Scientist: How does a binder grip a site that mixes exposed hydrophobic side chains, charges and backbone groups looking for hydrogen bonds? That is the problem on this single-stranded DNA-binding protein.

The target sequence is: MMADLNRVTLLGRLGADPEIRSTQGGEKVATFRIATSEQWKDRDSGEKKERTEWHTVVAWGNLALIAEKWLAKGRRVYVEGPQRTRKWQDQAGHDRYSTEVVLSGFGSRLDVIDWPEGQGGGASRGQDEAYGGGNIPPGPSGGNFDDEIPF

The starting design, an 87-residue helical minibinder, is: SREEFDRRLEALMQAMFDIMALIDAGGDPAEILRLAEEAYREIRALQRMAEESGDDSPAMQQSKADLGNFRRQALLMMGHFRRKVAQ

Predicted starting complex, target first:
Amino acid sequence: MMADLNRVTLLGRLGADPEIRSTQGGEKVATFRIATSEQWKDRDSGEKKERTEWHTVVAWGNLALIAEKWLAKGRRVYVEGPQRTRKWQDQAGHDRYSTEVVLSGFGSRLDVIDWPEGQGGGASRGQDEAYGGGNIPPGPSGGNFDDEIPF
Amino acid sequence: SREEFDRRLEALMQAMFDIMALIDAGGDPAEILRLAEEAYREIRALQRMAEESGDDSPAMQQSKADLGNFRRQALLMMGHFRRKVAQ
């Protein structure tokens, strides 16, 4: 009998440099968002349409180190990993939910596809930002610019 | 030995990071290619060590996954920079 399957594959571009955190145990966690776009022609109007989806990716351990060192805004990447929905409470005490693709080793992939020529700022992501926290994943996806991503 | 494997894997990871830093700095494509090819050879050597060890522990399985990721990345680097050197 085959076990259940939870696997998301994404090929797209980073919207911003990864955010890097460390757990209390010293394990690195990297959070980043990938934009994927699709185009089609509207059957009724004949106009070209485009839809962009944003995906939150959380990488742990060595994959977090790879994300820290190799990823930057605009870089094209391929990722593969399970999807999880995480519950958390905002400052007002309301339940919030974040859906994330988790890269943690077994069955996970993170491949840099494009190699943009020396763009400024990308290599400095090993920044001094100290993120506190235990084994709790990074903060809510609401840290992006746009809750109004079109559907 | 397992200790030698772990030490070489850590050194390989640092070497891969150094290659990326050279790419970001706009380094010489021929030098980048040579370093990527050297890293690829070390990756394959470590993969052989891991397979020959017979070690089925979760830690070794994680190391094998890391090597798989590094292998794919080294091949992508080599492909890209071979084309750039040829230009």
């Amino acid at each position: 009998m085959m076990a259940d399957l939870n696997r998301v594959t994404l090929l797209g571009r980073l919207g911003a440099d990864p955010e890097i955190r460390s757990t209390q145990g010293g394990e690195k966690v990297a959070t980043f968002r990938i934009a994927t776009s699709e185009q089609w022609k509207d059957r009724d109007s004949g106009e070209k349409k485009e839809r962009t989806e944003w995906h939150t990716v959380v990488a742990w351990g060595n994959l977090a180190l790879i994300a820290e060192k190799w990823l930057a805004k605009g870089r094209r990447v391929y990722v593969e990993g399970p999807q999880r929905t995480r519950k958390w409470q905002d400052q007002a005490g309301h339940d919030r939910y974040s859906t994330e693709v988790v890269l943690s080793g077994f069955g996970s992939r993170l491949d840099v596809i494009d190699w943009p020529e020396g763009q400024g700022g990308g290599a400095s992501r090993g920044q001094d930002e100290a993120y506190g926290g235990g084994n709790i994943p990074p903060g809510p996806s609401g840290g992006n610019f746009d809750d109004e991503i079109p559907f | 030995s397992r200790e030698e494997f772990d030490r070489r894997l850590e050194a390989l990871m640092q070497a891969m990071f150094d290659i990326m830093a050279l790419i970001d700095a706009g380094g010489d494509p021929a030098e980048i290619l040579r370093l990527a090819e050297e890293a690829y050879r070390e990756i394959r050597a470590l993969q052989r060590m891991a397979e020959e060890s017979g070690d089925d522990s979760p830690a070794m399985q994680q190391s094998k996954a890391d090597l798989g990721n590094f292998r794919r990345q080294a091949l992508l680097m080599m492909g890209h920079f071979r084309r750039k050197v040829a230009q």

Colleague: Its helices 1 and 3 face a target helix, a strand and nearby loops. All structures and binding outcomes here are computed, with no measurement to confirm them. Each mutant is compared with the best binder so far, the parent sequence.

Scientist: On binder helix 3, N69 grazes target L63 and S108 through D111, while H80 rests on target W115. Does N69Y with H80K compromise binding?

Colleague: Yes, severely, by prediction. No reliable complex emerges, so there are no new contacts to read. Tyrosine may crowd the target strand, or lysine may cover tryptophan less well than a ring does.

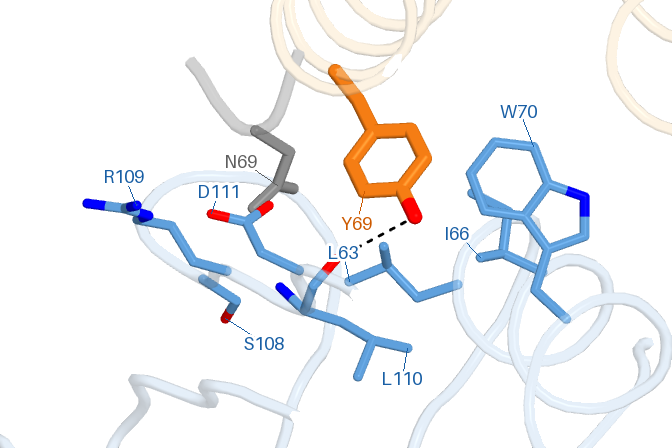
Binder change N69Y near target S108 through D111, with the old side chain gray, the new one orange and target residues blue. In every panel, a dashed line is a polar contact in that particular model; the discussion ignores those that don't recur across predictions.

Scientist: Binder A65 has no stable partner, and F70 lies against target I66 and W70. Is the mutant with A65S and F70Y a poorer binder?

Colleague: Yes, it is predicted to be poorer. The serine only brushes target G105 and G107, and the tyrosine keeps W70 but loses I66. Its hydroxyl may be unwelcome on that hydrophobic patch.

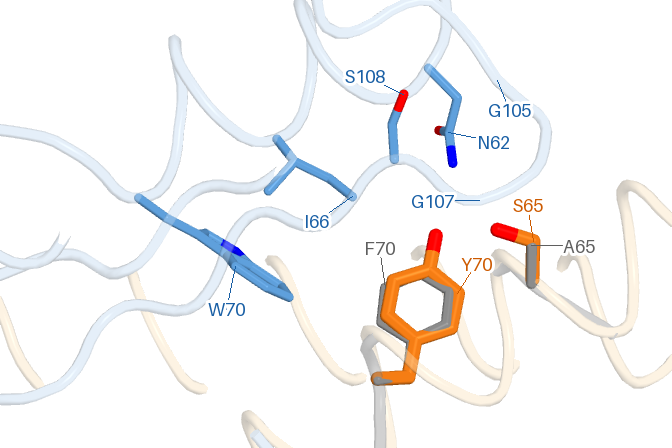
Binder changes F70Y and A65S with target I66, W70, G105 and G107.

Scientist: Next come A65N, at that same unengaged position, and M77W, where the methionine touches target W115. Would they disrupt binding?

Colleague: No, they enhance predicted binding, and this becomes the parent sequence. Binder N65 hydrogen-bonds to the backbone of target G105, G107 and S108 and leans on F106, while binder W77 spans target W70 and W115. Binder N69 now bonds to the target backbone at S108 and L110, and binder F81 reaches target W115. An amide, both donor and acceptor, plausibly suits the loop, and a broad indole suits the tryptophans, but their contributions can't be separated here.

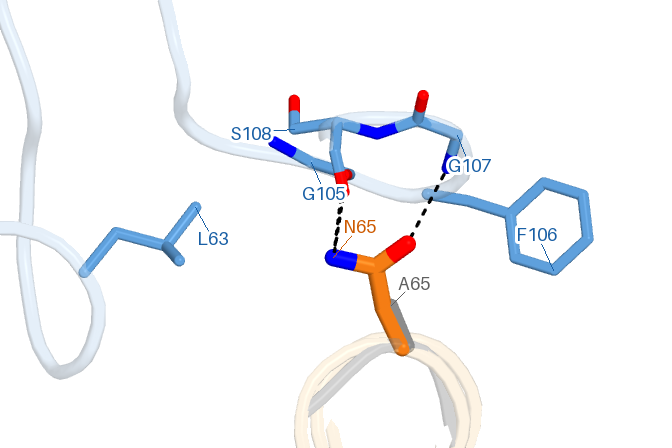
Binder change A65N beside target G105 through S108.

Scientist: Binder M16 sits on target W70, L76 skims target D111 through I113 and W115, and K84 pairs with target E117. Is M16D with L76V and K84M an improvement?

Colleague: No, it's a large predicted step backward, with no dependable binding mode. A charge against tryptophan and the removal of a salt bridge are both plausible costs.

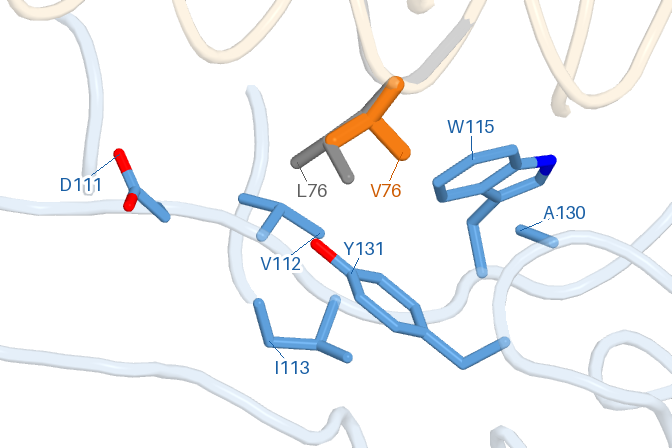
Binder change L76V, overlaid on the parent's pose, near target D111, V112, I113 and W115.

Scientist: Binder D24 forms a salt bridge with target R75, and loop residue G26 grazes target G118. Binder Q73 touches target W70 and V112, bonding to the latter's backbone. What's the effect of D24Y, G26S and Q73Y?

Colleague: Negative, as modelled. Binder Y24 trades the salt bridge for target W70, P116 and the K69 backbone, and the serine bonds to the target's G118 backbone. Binder Y73 moves to target I66 and L110. The pose shifts and binder M16, F17 and F70 all leave target W70, which probably outweighs the gains.

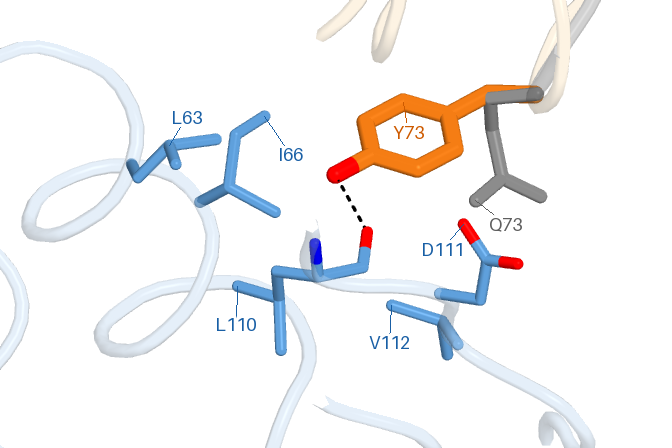
Binder change Q73Y with target I66, L110 and V112.

Scientist: Binder M49, on helix 2, has no lasting contact. N69 bonds to the target backbone at S108 and L110, and binder W77 bridges the target tryptophans. Say what M49E, N69Q and W77M do to the interaction.

Colleague: They are predicted to loosen it. The glutamine meets target L63 and I66 and keeps the L110 bond, but loses S108. The methionine gives up target W70, and binder N65 loses its bonds to target G107 and S108. The longer amide may put that network out of register.

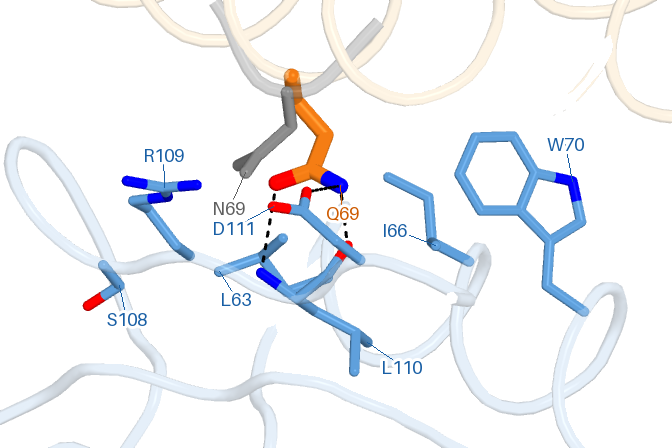
Binder change N69Q with target L63, I66, S108 and L110.

Scientist: Binder F17 covers target L65, I66, K69 and W70, and binder F70 shares I66 and W70. Does F17L with F70L compromise binding?

Colleague: No, predicted binding roughly matches the parent sequence, which stays. Binder L17 loses target I66, which binder M13 picks up, and L70 makes only glancing contact. Neither position seems to require an aromatic ring.

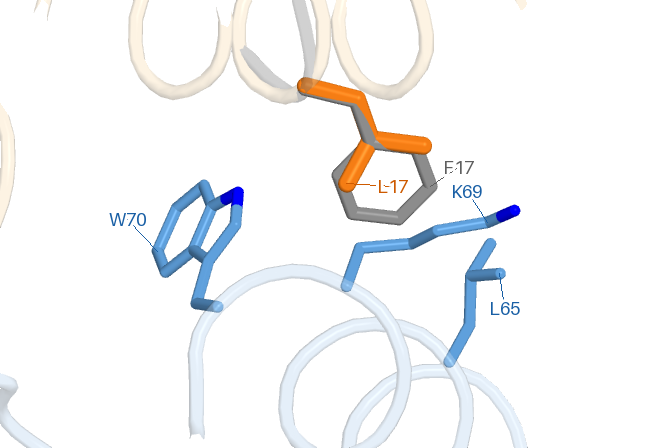
Binder change F17L facing target L65, K69 and W70.

Scientist: Binder I23 touches target W115, and N65 bonds to the target's G105 to S108 loop. Is the mutant with I23W and N65Y a poorer binder?

Colleague: Yes, far poorer in the prediction, and it finds no convincing placement. Tyrosine is unlikely to reproduce the amide's backbone bonds, and either ring may be too bulky.

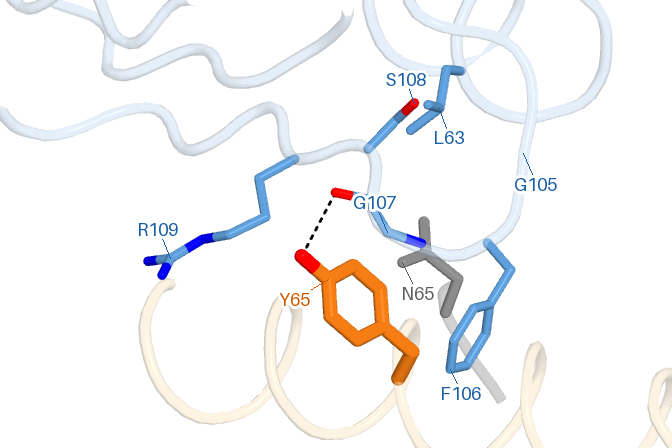
Binder change N65Y beside target G105 through S108.

Scientist: Binder R72 pairs with target D111 while lying against the like-charged R109. Binder H80 and F81 contact target W115, and the histidine also bonds to target E117. Would R72G, H80R and F81K disrupt binding?

Colleague: Yes, modelled binding is badly disrupted, leaving no trustworthy pose. Likely contributors are the lost salt bridge, a helix-weakening glycine, and flexible cations replacing rings around the tryptophan.

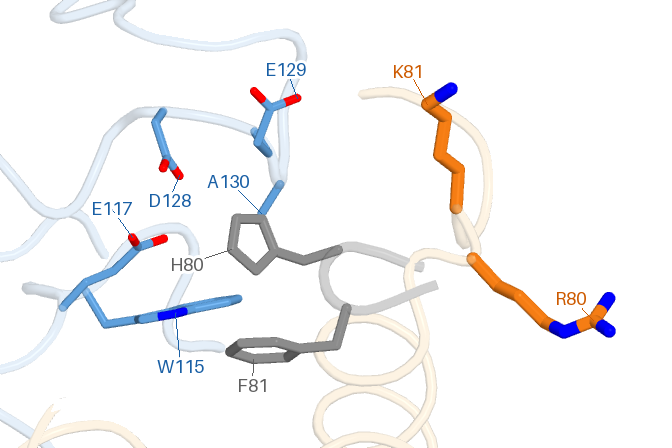
Binder changes H80R and F81K, overlaid on the parent's pose, near target W115 and E117.

Scientist: Binder F17 lies along the target helix, while D24 and R72 pair with target R75 and D111. Is F17Y with D24E and R72E an improvement?

Colleague: No, the prediction is a long step backward, without a credible complex. I suspect R72E, which points an acid at target D111, though the other changes may contribute.

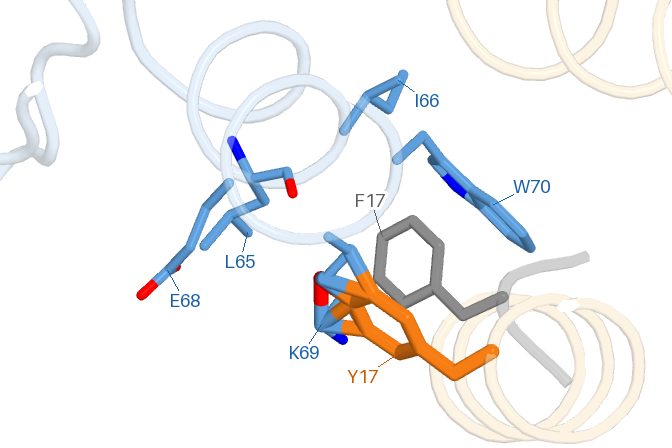
Binder change F17Y facing target L65, I66, K69 and W70.

Scientist: Take N69Q and W77M without M49E, again replacing the amide on the target strand and the ring between the target tryptophans. The effect?

Colleague: Negative, computationally, so the earlier loss doesn't require M49E. The glutamine touches target I66 and bonds to D111 and the L110 backbone, but again misses S108. The methionine reaches only target W115, and binder N65 loses bonds to target G105 and G107. Both mutants appear to fray the loop network and thin the tryptophan cover.

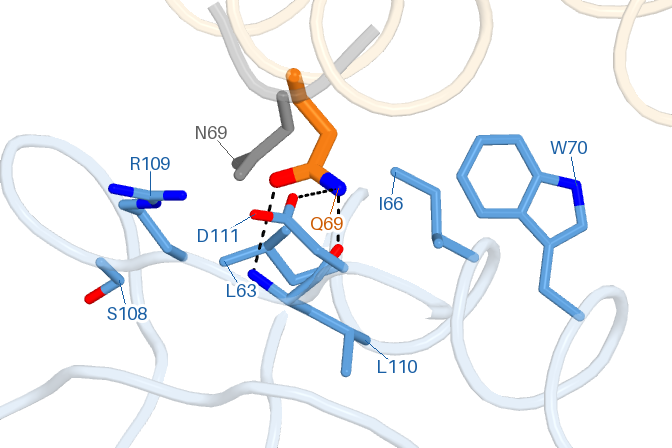
Binder change N69Q with target I66, S108, L110 and D111.

Scientist: Binder N65 holds the target loop, and Q73 holds target W70 and V112. Say what N65T and Q73Y do to the interaction.

Colleague: They loosen it greatly in the model. The threonine merely touches target S108, and the tyrosine keeps W70 but swaps V112 for I66 and L110. The salt bridge to target R75 also goes. Threonine is probably too short to replace the amide's bonds.

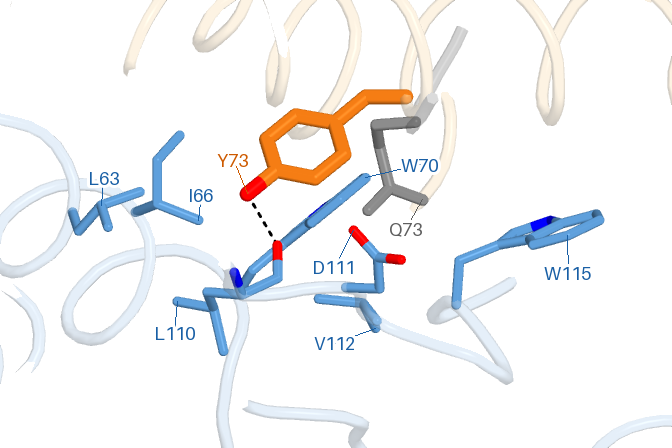
Binder change Q73Y with target I66, W70, L110 and V112.

Scientist: Binder L9 has no regular partner, F17 covers the target helix, and Q62 skims target S104 through F106. Do L9F, F17L and Q62E compromise binding?

Colleague: No, they're a predicted improvement, and all enter the parent sequence. The leucine keeps the old ring's partners, binder F9 grazes target N62, and binder E62 grazes target G105. Binder L76 gains target W115, while binder D66 loses its packing against target N62. These small shifts don't clearly explain the gain.

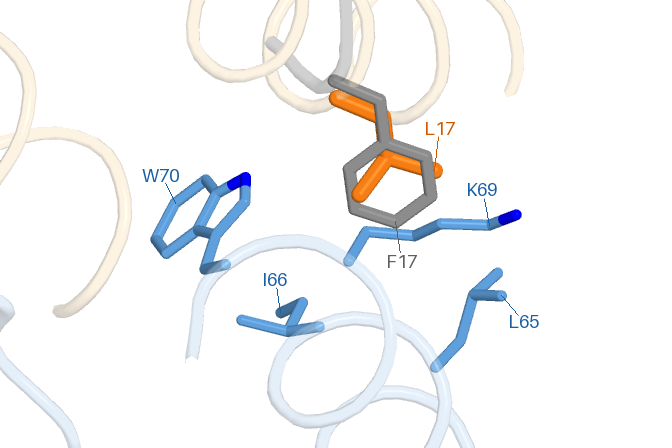
Binder change F17L facing target L65, I66, K69 and W70.

Scientist: Binder I23 touches target W115, E62 brushes target G105, and Q73 bonds to the target's V112 backbone. Is the mutant with I23Y, E62W and Q73W a poorer binder?

Colleague: Yes, it is computed to be much poorer. The tyrosine keeps target W115, and binder W62 reaches target W60, S104, G105 and I149. Binder W73 spreads over target L63, I66, W70 and L110. Yet the bond to target V112 and the salt bridge to R75 vanish, and binder M16 leaves target W70. Every mutant with a ring at binder position 73 loses ground, perhaps because it displaces its neighbours, though that change never comes alone.

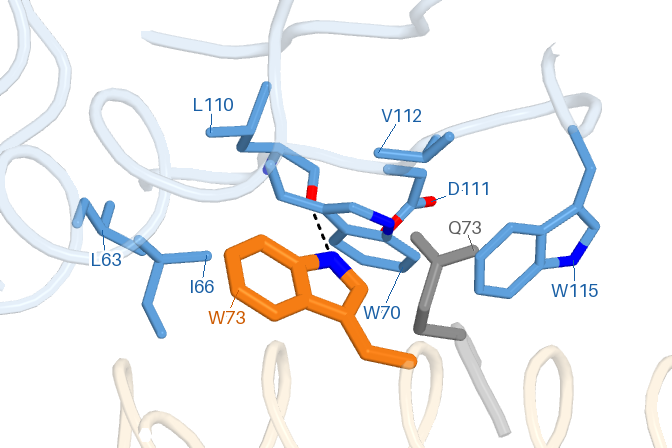
Binder change Q73W with target L63, I66, W70, L110 and V112.

Scientist: On binder helix 1, E10 and A25 have no persistent contacts, while L17 touches target L65, I66, K69 and W70. Would E10N, L17I and A25G disrupt binding?

Colleague: No, they are expected to enhance it, and this becomes the parent sequence. The isoleucine keeps only target L65 and K69, but the backbone of binder M16 gains a hydrogen bond to target W70, and binder M20 reaches target V112. Helix 1 may seat better, although no single change can take the credit.

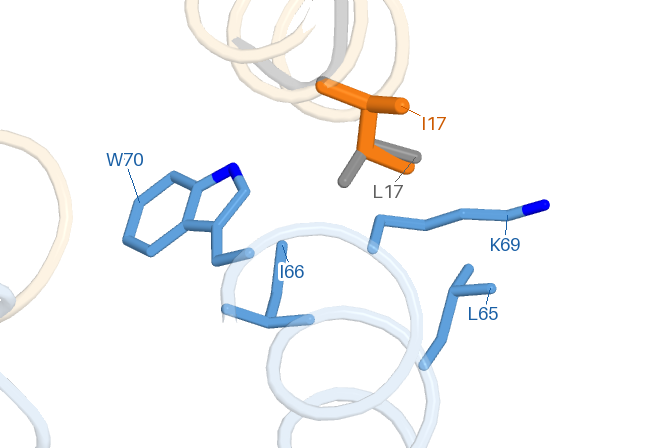
Binder change L17I facing target L65, I66, K69 and W70.

Scientist: Binder F70 meets target I66 and W70, G79 has no steady partner, and H80 rests on target W115. Is F70R with G79W and H80M an improvement?

Colleague: No, it's a major step backward in predicted binding. The methionine keeps target W115, but neither the arginine nor the new tryptophan finds a partner. The pose shifts, and binder M16 loses its hydrogen bond and F81 its contact. Charge on the hydrophobic patch is a likely cause, since leucine is tolerated at binder position 70 and the tyrosine mutant also suffers.

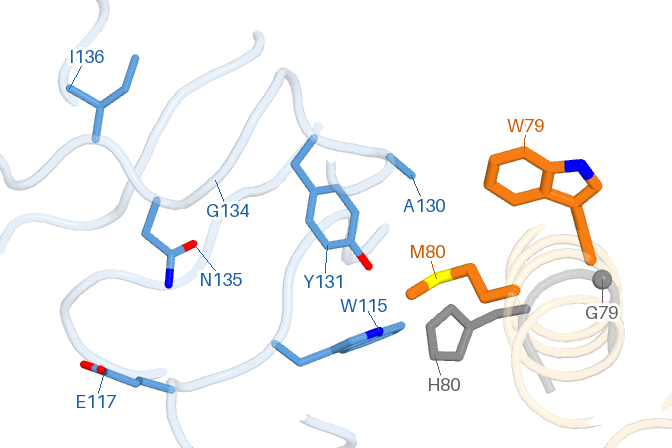
Binder changes H80M and G79W near target W115 and E117.

Scientist: Binder M16 both lies against and bonds to target W70, while R72 touches target R109 and pairs with D111. What's the effect of M16E and R72W?

Colleague: Negative, and strongly so by prediction. The glutamate keeps the backbone bond but loses the packing, and the tryptophan touches target R109 and D111 without a salt bridge. The pose shifts, and binder F81 leaves target W115. Each position seems to receive chemistry that its partner can't use.

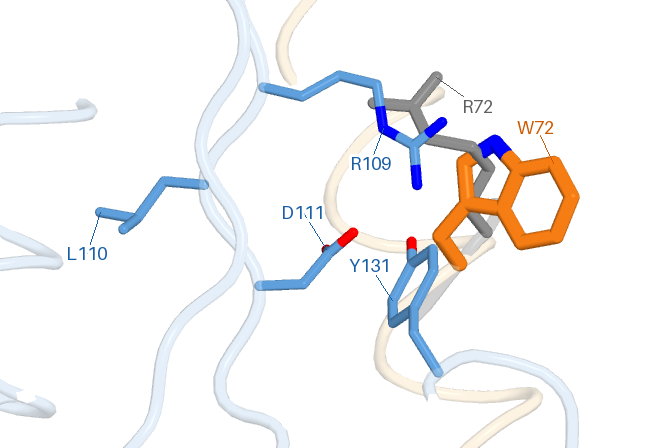
Binder change R72W with target R109, L110 and D111.

Scientist: Which design comes out best?

Colleague: The one carrying L9F, E10N, F17I, A25G, Q62E, A65N and M77W, which is predicted to bind far better than the start, in a confidently modelled complex.

Its sequence is: SREEFDRRFNALMQAMIDIMALIDGGGDPAEILRLAEEAYREIRALQRMAEESGDDSPAMQESKNDLGNFRRQALLWMGHFRRKVAQ

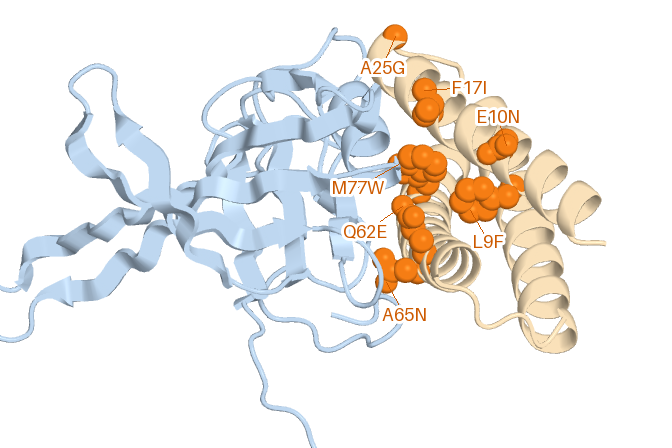
The final complex, with the target pale blue, the binder pale orange and side chains that differ from the start as orange spheres.

Scientist: So what does this target want from a binder?

Colleague: The predictions favor amides along its exposed backbone: asparagines at binder positions 65 and 69 for target G105 through L110, and glutamine at 73 for target V112. They favor largely nonpolar cover over target W70 and W115, supplied by binder M16, M20, I23, F70, H80 and F81, with W77 bridging both rings. Binder position 17 does well with an aliphatic side chain. Binder D24, R72 and K84 complement the charges of target R75, D111 and E117.

They disfavor charge at binder positions 16 and 70, bulky rings at 65, 69 and 73, and losing the salt bridges. Because the changes come in groups, each preference is an inference, but added contacts repeatedly fail to help when they unsettle the backbone bonds or the packing around the target's tryptophans.